The surface of interest on endoribonuclease YoeB, from Cyanobacteriota, spans helices, a short strand and neighbouring loops. The binder meant to cover it is a helical minibinder of 83 residues. Every structure and binding outcome here is a computer prediction, with no assay behind it.

Target sequence: MPKGKKRKNKKQPPSSESNQPSSYSLAPVFHEQFKEDLRWWAANNQKIYDKVFDLIEDILDGDPFTGKGHPEPLKYMNYSGVWSRRIDQEHRIVYRVHNQKIHFLQGRYHY

Starting binder: SREEIIEKLVKEAKKLLKEIKELIEEVKDKVDEDELEKFKRKYEDAKRELKNIRREDPDAIDQLENLIFMMKSIIYRLKRRLQ

The two are predicted to dock like this:
């Protein structure tokens, strides 16, 4: 039997674990594309809609760079701090940690 | 006007906050104690954030809209626990 579990061994979290107490989190900003994607899931796939909210909660209540959905940094164009969480094989949440905010950018398709 | 928009958003946020409180009472016997405490904390954080948004802040409308979206997500999760 193969080792069955995949490991993400490429994770370079910033040193955010330098221990701010989590009595607040970084403030969320929900961009219009993200809201449109959630409306689409609400109309078309309730289980994915529920999964997206589970991932939002994990990002906001936990460490935005580790946790559910295989967090992975995205390197694209001139943006830094862009990450994804896997919803399923085809779809991702794309978000950016920037200026003490978490910007939820997209919740359907990949980047 | 900007002031009319803010007033409507504040009224909506207060309505949602009351709904969250009511739903927390409805789920008390349907979730375990740890999950119940997480919802109570989310309620208190939302209440505090609403109180701390200053109407004079040029970002007040954005802050209120983001808070309303977050409150709606909390309501969705509470309702899911009821069915």
């Amino acid at each position: 039997m193969p080792k069955g579990k995949k490991r993400k061994n490429k994770k370079q979290p910033p040193s955010s674990e330098s221990n701010q107490p989590s009595s607040y989190s970084l403030a969320p900003v929900f961009h219009e594309q993200f809201k449109e994607d959630l409306r689409w899931w609400a109309a078309n796939n309730q289980k994915i809609y529920d999964k997206v909210f589970d991932l939002i909660e994990d990002i906001l209540d936990g460490d935005p760079f580790t946790g559910k959905g295989h967090p992975e940094p995205l390197k694209y164009m001139n943006y830094s701090g862009v990450w994804s969480r896997r919803i399923d094989q085809e779809h991702r949440i794309v978000y950016r940690v920037h200026n003490q905010k978490i910007h939820f950018l997209q919740g359907r398709y990949h980047y | 006007s900007r002031e009319e928009i803010i007033e409507k958003l504040v009224k909506e946020a207060k309505k949602l906050l009351k709904e969250i409180k009511e739903l927390i009472e409805e789920v008390k016997d349907k979730v375990d104690e740890d999950e119940l405490e997480k919802f109570k904390r989310k309620y208190e954080d939302a209440k505090r954030e609403l109180k701390n948004i200053r109407r004079e802040d040029p970002d007040a409308i954005d802050q209120l809209e983001n808070l309303i979206f977050m409150m709606k997500s909390i309501i969705y999760r509470l309702k899911r626990r009821l069915q």

Mutations are always in the binder, whose sites are given by position. Residues written with a letter and number, such as F30, are the target's. Each design is built on and compared with the parent, the best design so far.

## Design 1

Q: The starting binder has no reliable pose, so its contacts are unknown. What does R to Q at position 77, in helix 3, do?

A: The modelled interaction gets much stronger, and this becomes the parent. The glutamine rests against target E57. A shorter, neutral side chain may fit better here, though that contact hardly explains the gain.

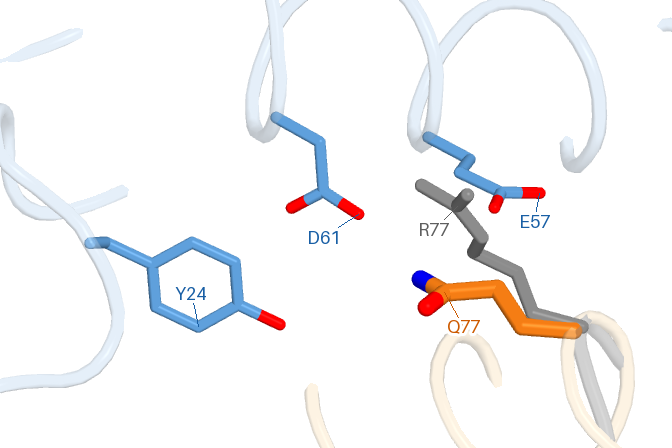
R to Q at 77 near target Y24, E57 and D61, with the old side chain gray, the new orange and target residues blue. Here and below, any dashes link polar atoms that lie close in one sampled model; the text counts only contacts that most of the models share.

## Design 2

Q: Position 41 touches target S23, position 42 touches S23 and Y24 and pairs with D61, and position 80 pairs with D54. What follows from R to L at position 41, K to F at 42 and R to Y at 80?

A: The design badly underperforms in silico and is dropped. No dependable pose remains, perhaps because three positive charges vanish beside an acidic surface.

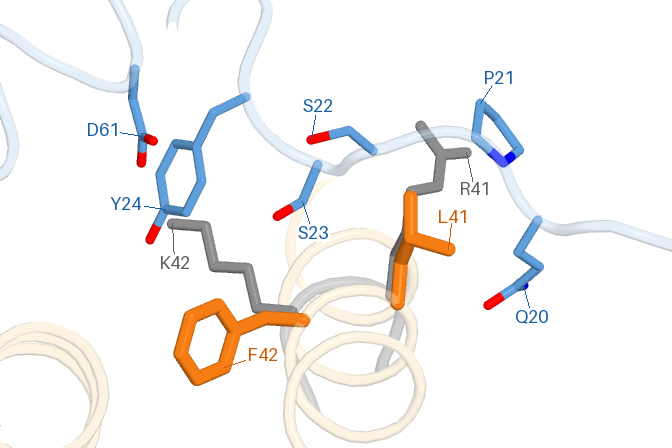
R to L at 41 and K to F at 42, overlaid near target S23, Y24 and D61.

## Design 3

Q: Position 69, in helix 3, lies against target F30, K35 and L38. How does F to Y at position 69 fare?

A: It is expected to enhance affinity and is kept. The ring retains those neighbours, and its hydroxyl may suit the patch's polar edge. The tyrosine at 76 also trades target Y49 for D54, while position 80 loses its packing on D54.

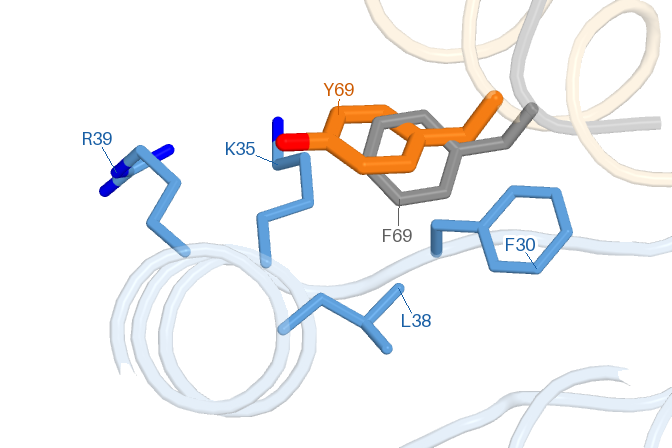
F to Y at 69 beside target F30, K35, L38 and R39.

## Design 4

Q: Loop position 59 has no lasting target contact, while position 70 touches target P28 and F30. What about D to E at position 59 with M to L at 70?

A: The pair outperforms the parent in silico, and both carry forward. Position 59 stays unengaged, and the leucine meets Y24 and P28. Its less flexible side chain may suit these rings, but neither mutation is tested alone.

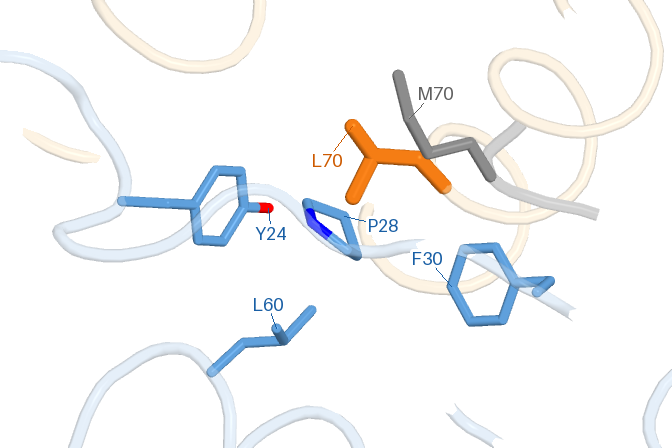
M to L at 70 among target Y24, P28, F30 and L60.

## Design 5

Q: Position 73 sits against target F53. What does S to L at position 73 do?

A: The modelled interaction gets weaker, so serine stays. Leucine adds I56 and E57, and position 77 gains hydrogen bonds to E57 and D61, but position 70 loses P28. The bulk may nudge the helix out of place.

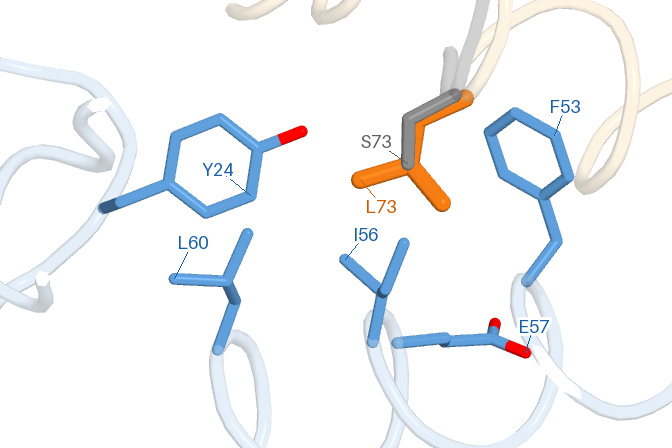
S to L at 73 beside target F53, I56 and E57.

## Design 6

Q: Position 45 hydrogen-bonds to target S23, and position 77 touches E57. What comes of D to Y at position 45 and Q to K at 77?

A: Together they are expected to reduce affinity sharply and are discarded. Tyrosine meets Y24 and lysine adds a salt bridge to D61. These apparently fail to offset lost backbone hydrogen bonds from position 66 to P28 and from 76 to D50.

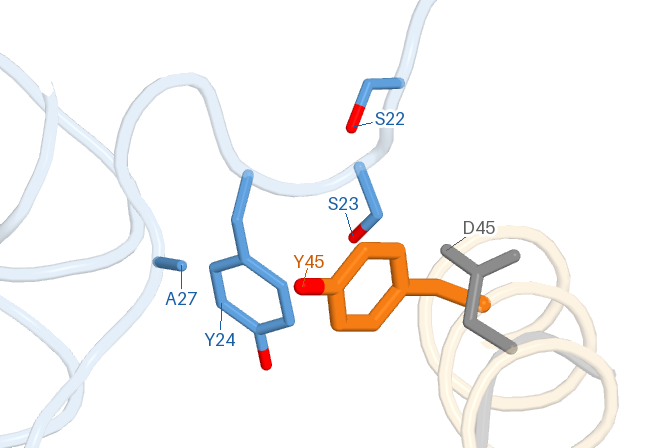
D to Y at 45 near target S22, S23 and Y24.

## Design 7

Q: Position 25 is unengaged, 76 lies on target D50, F53 and D54 and bonds to D50's backbone, and 80 pairs with D54 and E57. How do E to D at position 25, Y to K at 76 and R to K at 80 fare?

A: Predicted affinity is about unchanged, and the parent stays. The lysine at 76 touches Y49 and F53 and pairs with D50, possibly compensating for the ring. Position 80 keeps both salt bridges.

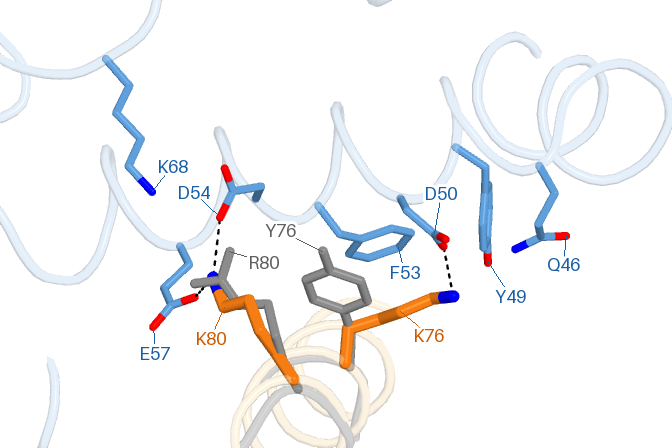
Y to K at 76 and R to K at 80 near target D50, F53, D54 and E57.

## Design 8

Q: Position 37, in helix 2, makes no regular target contact. What happens with E to W at position 37?

A: The modelled interaction gets far weaker, and the mutation is dropped. The pose shifts, yet tryptophan finds no stable partner, so contacts leave the loss unexplained.

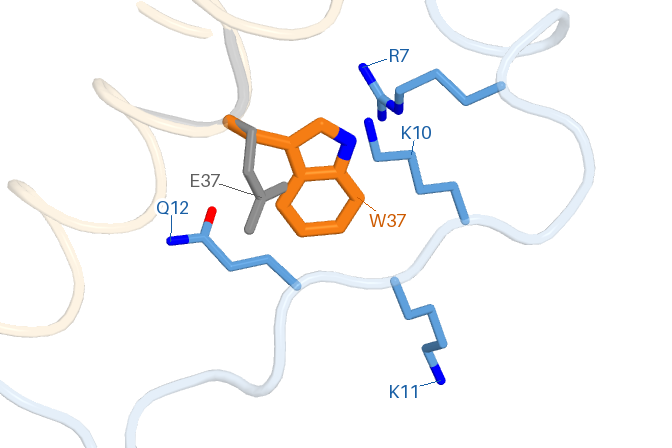
E to W at 37, overlaid with target R7, K10, K11 and Q12 in view.

## Design 9

Q: Position 66 hydrogen-bonds to the target backbone at P28 and F30, as position 76 does at D50, beside F53 and D54. What about N to R at position 66 with Y to F at 76?

A: This underperforms heavily in silico and is set aside. The model cannot place the binder reliably. Both mutations alter groups that bond to the backbone, so either could be responsible.

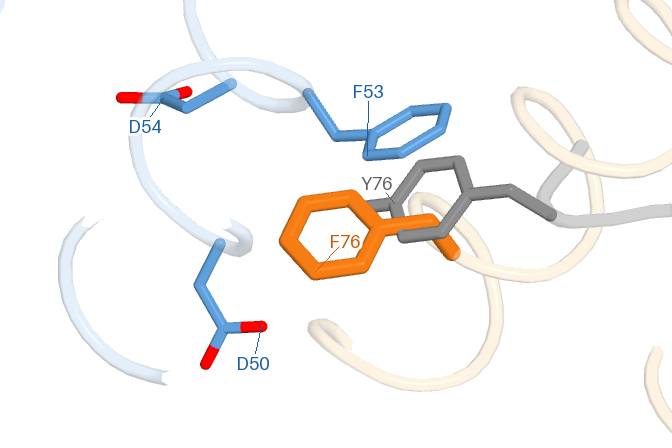
Y to F at 76 beside target D50, F53 and D54.

## Design 10

Q: Positions 12 and 82 have no lasting target contacts, while 80 pairs with target D54 and E57, near the like-charged K68. What follows from E to Q at position 12, R to K at 80 and L to A at 82?

A: The modelled interaction gets stronger, and all three enter the parent. Lysine keeps the same partners, while position 41 loses S23 and position 76 its backbone bond. The contacts do not account for the gain.

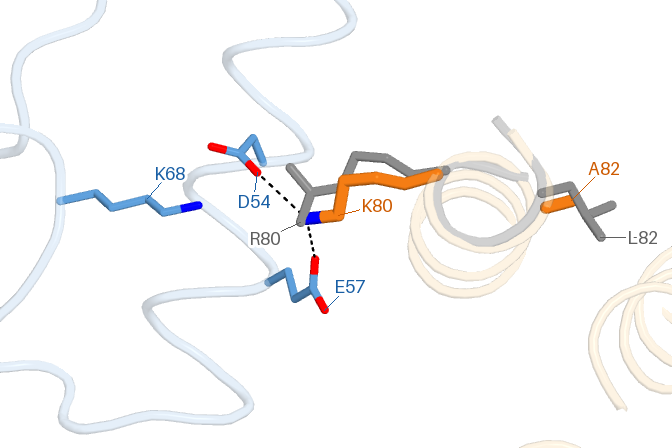
R to K at 80 and L to A at 82 near target D54, E57 and K68.

## Design 11

Q: Position 72 rests on target F53. How does K to R at position 72 fare?

A: A large reduction in affinity is expected, so lysine stays. Arginine only grazes F53, although position 38 gains a salt bridge to D61 and 76 regains its backbone bond. Lysine's carbon chain may lie better along the ring.

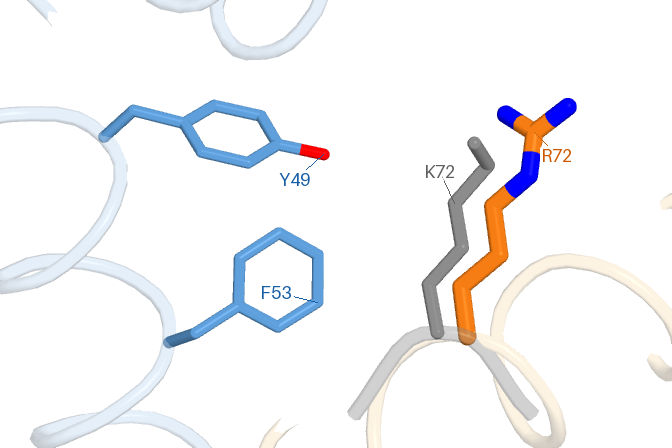
K to R at 72 beside target Y49 and F53.

## Design 12

Q: Positions 72 and 76 both touch target F53, and 76 also meets D50 and D54. What do K to F at position 72 and Y to N at 76 do?

A: They underperform severely in silico and are discarded. The binder docks differently, with phenylalanine on F30, F53, I56, E57 and L60, and asparagine on P28. The original side chains probably help set the helix's register.

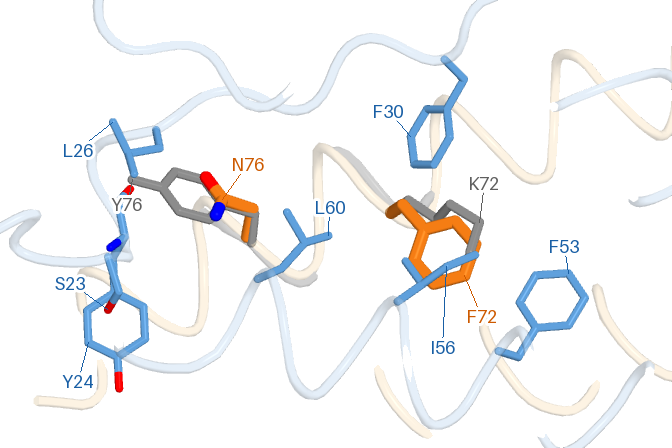
K to F at 72 and Y to N at 76, overlaid near target F30, F53, I56 and L60.

## Design 13

Q: Position 80 forms salt bridges with target D54 and E57. What comes of K to Y at position 80?

A: The modelled interaction gets weaker, and the parent stands. Tyrosine holds no lasting contact, suggesting that a neutral ring suits this acidic spot poorly.

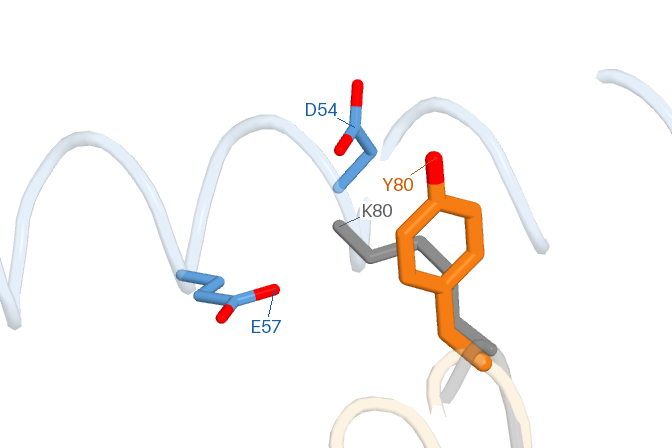
K to Y at 80 near target D54 and E57.

## Design 14

Q: Position 48 is unengaged, 76 covers target D50, F53 and D54, and 77 touches E57. What about R to Y at position 48, Y to N at 76 and Q to K at 77?

A: The set is expected to reduce affinity greatly and is dropped. Tyrosine brushes N19, asparagine touches F53 and bonds to D50's backbone, and lysine pairs with D61. E57 gains partners at 42 and 73 but loses its salt bridges to 80 and 81, a possibly costly exchange.

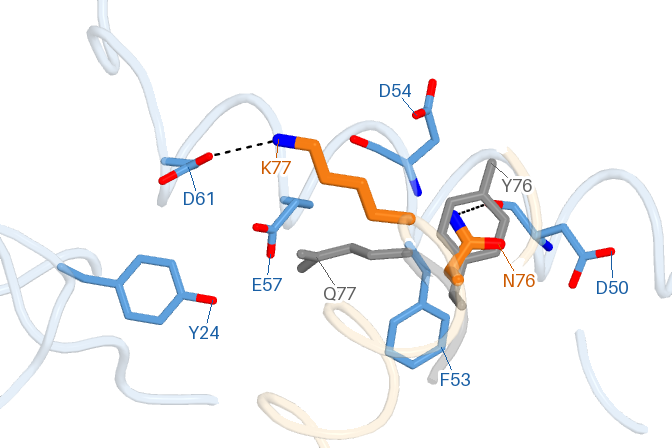
Y to N at 76 and Q to K at 77 near target D50, F53, E57 and D61.

## Design 15

Q: Position 41 is now unengaged, 66 bonds to the target backbone at P28 and F30, and 69 lies on F30, K35 and L38. How do R to E at position 41, N to D at 66 and Y to E at 69 fare?

A: The modelled interaction gets much weaker, and none is kept. Position 41 touches S23, 66 meets V29 but loses P28, and 69 loses L38. Aspartate cannot donate a hydrogen bond as asparagine does, and glutamate covers hydrophobic surface poorly; both may contribute.

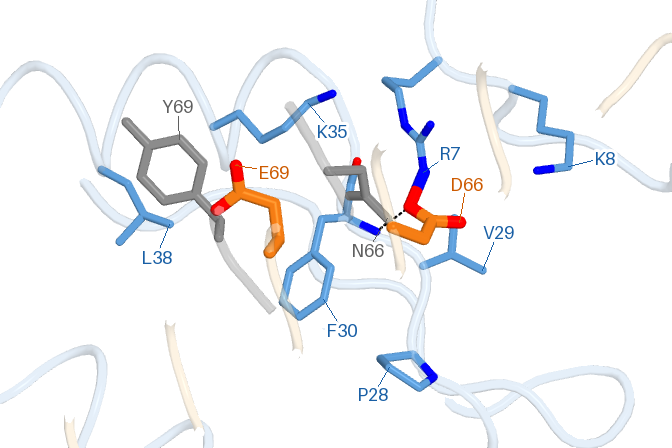
N to D at 66 and Y to E at 69 near target P28, V29, F30, K35 and L38.

## Design 16

Q: Position 74, in helix 3, has no regular target contact. What does I to W at position 74 do?

A: It underperforms in silico, so isoleucine stays. Tryptophan touches and hydrogen-bonds to target Y24, and position 70 gains F30. These additions do not explain the decline; the large ring might disturb the binder's own packing.

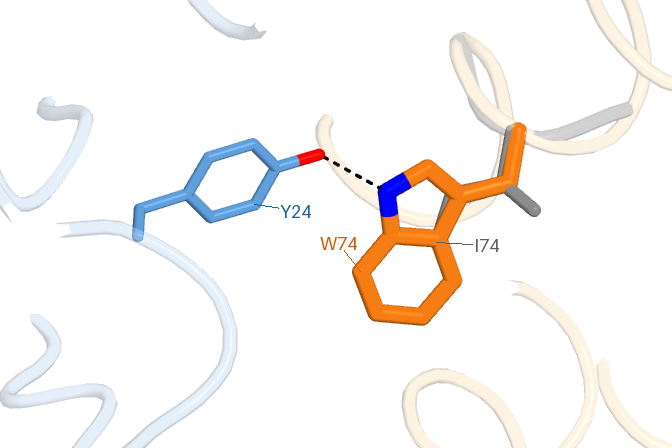
I to W at 74 beside target Y24.

## Design 17

Q: Position 45 now lacks a lasting contact, while 76 covers target D50, F53 and D54. What follows from D to N at position 45 and Y to K at 76?

A: Reduced affinity is expected, and the parent is retained. Asparagine stays unengaged, while lysine touches Y49 and F53 and pairs with D50. This lysine was tolerated in design 7, so the accompanying changes probably matter.

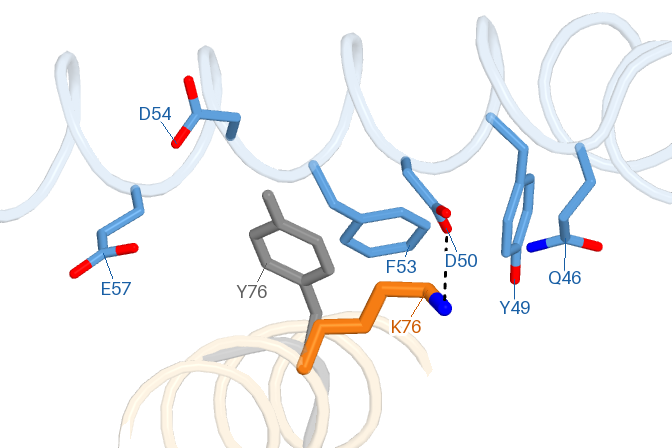
Y to K at 76 near target Y49, D50, F53 and D54.

## Design 18

Q: Position 76 lies on target D50, F53 and D54, and 80 pairs with D54 and E57. What about Y to H at position 76 with K to A at 80?

A: The design performs about equally in silico, and the parent stays. Histidine touches D50 and F53 and bonds to D50's backbone, while alanine holds no contact. Either histidine compensates, or those salt bridges matter less than design 13 suggests.

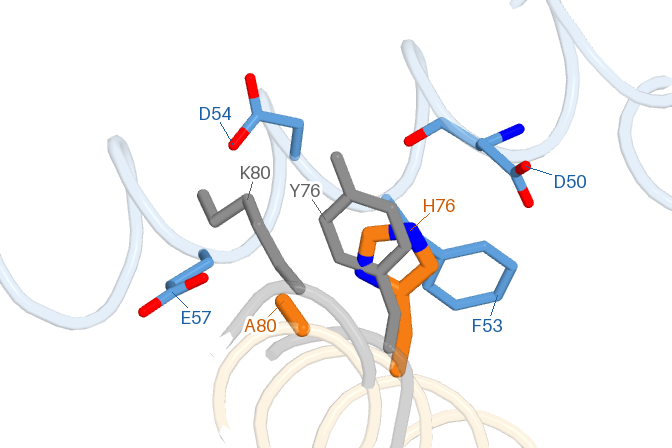
Y to H at 76 and K to A at 80 near target D50, F53, D54 and E57.

## Design 19

Q: Positions 41 and 48 are unengaged, and 66 bonds to the target backbone at P28 and F30. What comes of R to Q at position 41, R to Y at 48 and N to K at 66?

A: The modelled interaction gets far weaker, and the set is dropped. No trustworthy pose emerges. Losing the asparagine is a plausible cause, though never isolated.

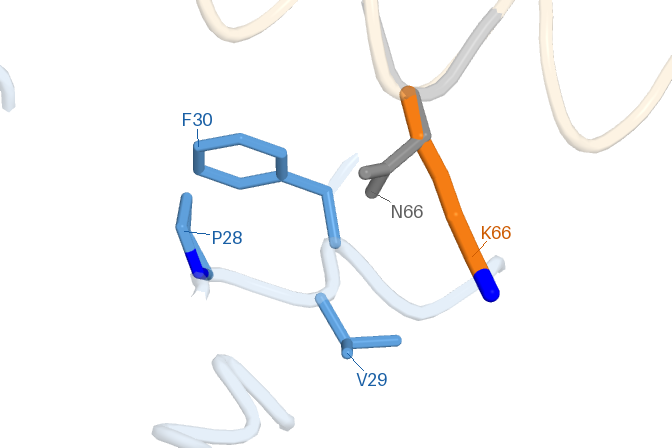
N to K at 66, overlaid near target P28, V29 and F30.

## What the target wants

Design 10 is the best overall, with a confidently predicted interface and far stronger modelled binding than the start. It carries the mutations from designs 1, 3, 4 and 10.

Final binder: SREEIIEKLVKQAKKLLKEIKELIEEVKDKVDEDELEKFKRKYEDAKRELKNIRREDPEAIDQLENLIYLMKSIIYQLKKRAQ

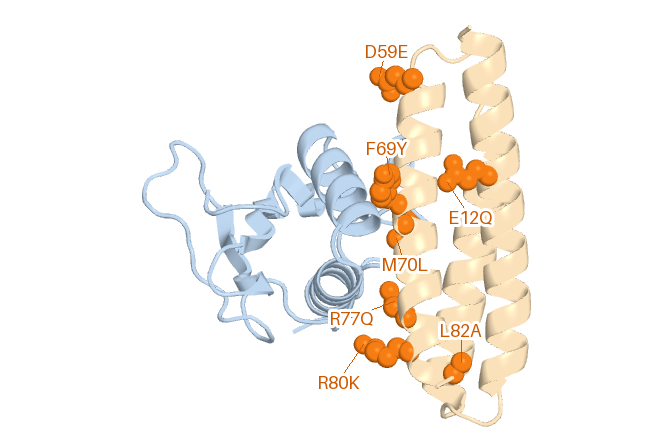
The final complex, with the target pale blue, the binder pale orange and side chains differing from the start as orange spheres.

The predictions favor an interface carried by helix 3. At one end, they favor asparagine at 66 to bond with the target strand, tyrosine at 69 over F30, K35 and L38, and leucine at 70 against P28. Around target F53, they favor lysine at 72, a small serine at 73 and tyrosine at 76, where histidine or lysine can serve in some combinations.

Neutral glutamine at 77 is favored beside target E57. Positive side chains at 42, 80 and 81 meet the acidic D61, D54 and E57, although the charge at 80 is not always needed. Glutamate at 65 pairs with target K35.

The predictions argue against extra bulk at 73, arginine at 72, tyrosine at 80 and tryptophan at 37 or 74. Every design replacing the asparagine at 66 or putting lysine at 77 also fares much worse, though always alongside other mutations. Added contacts often accompany weaker predicted binding, so preserving the seating of helix 3 appears to matter more than reaching new residues.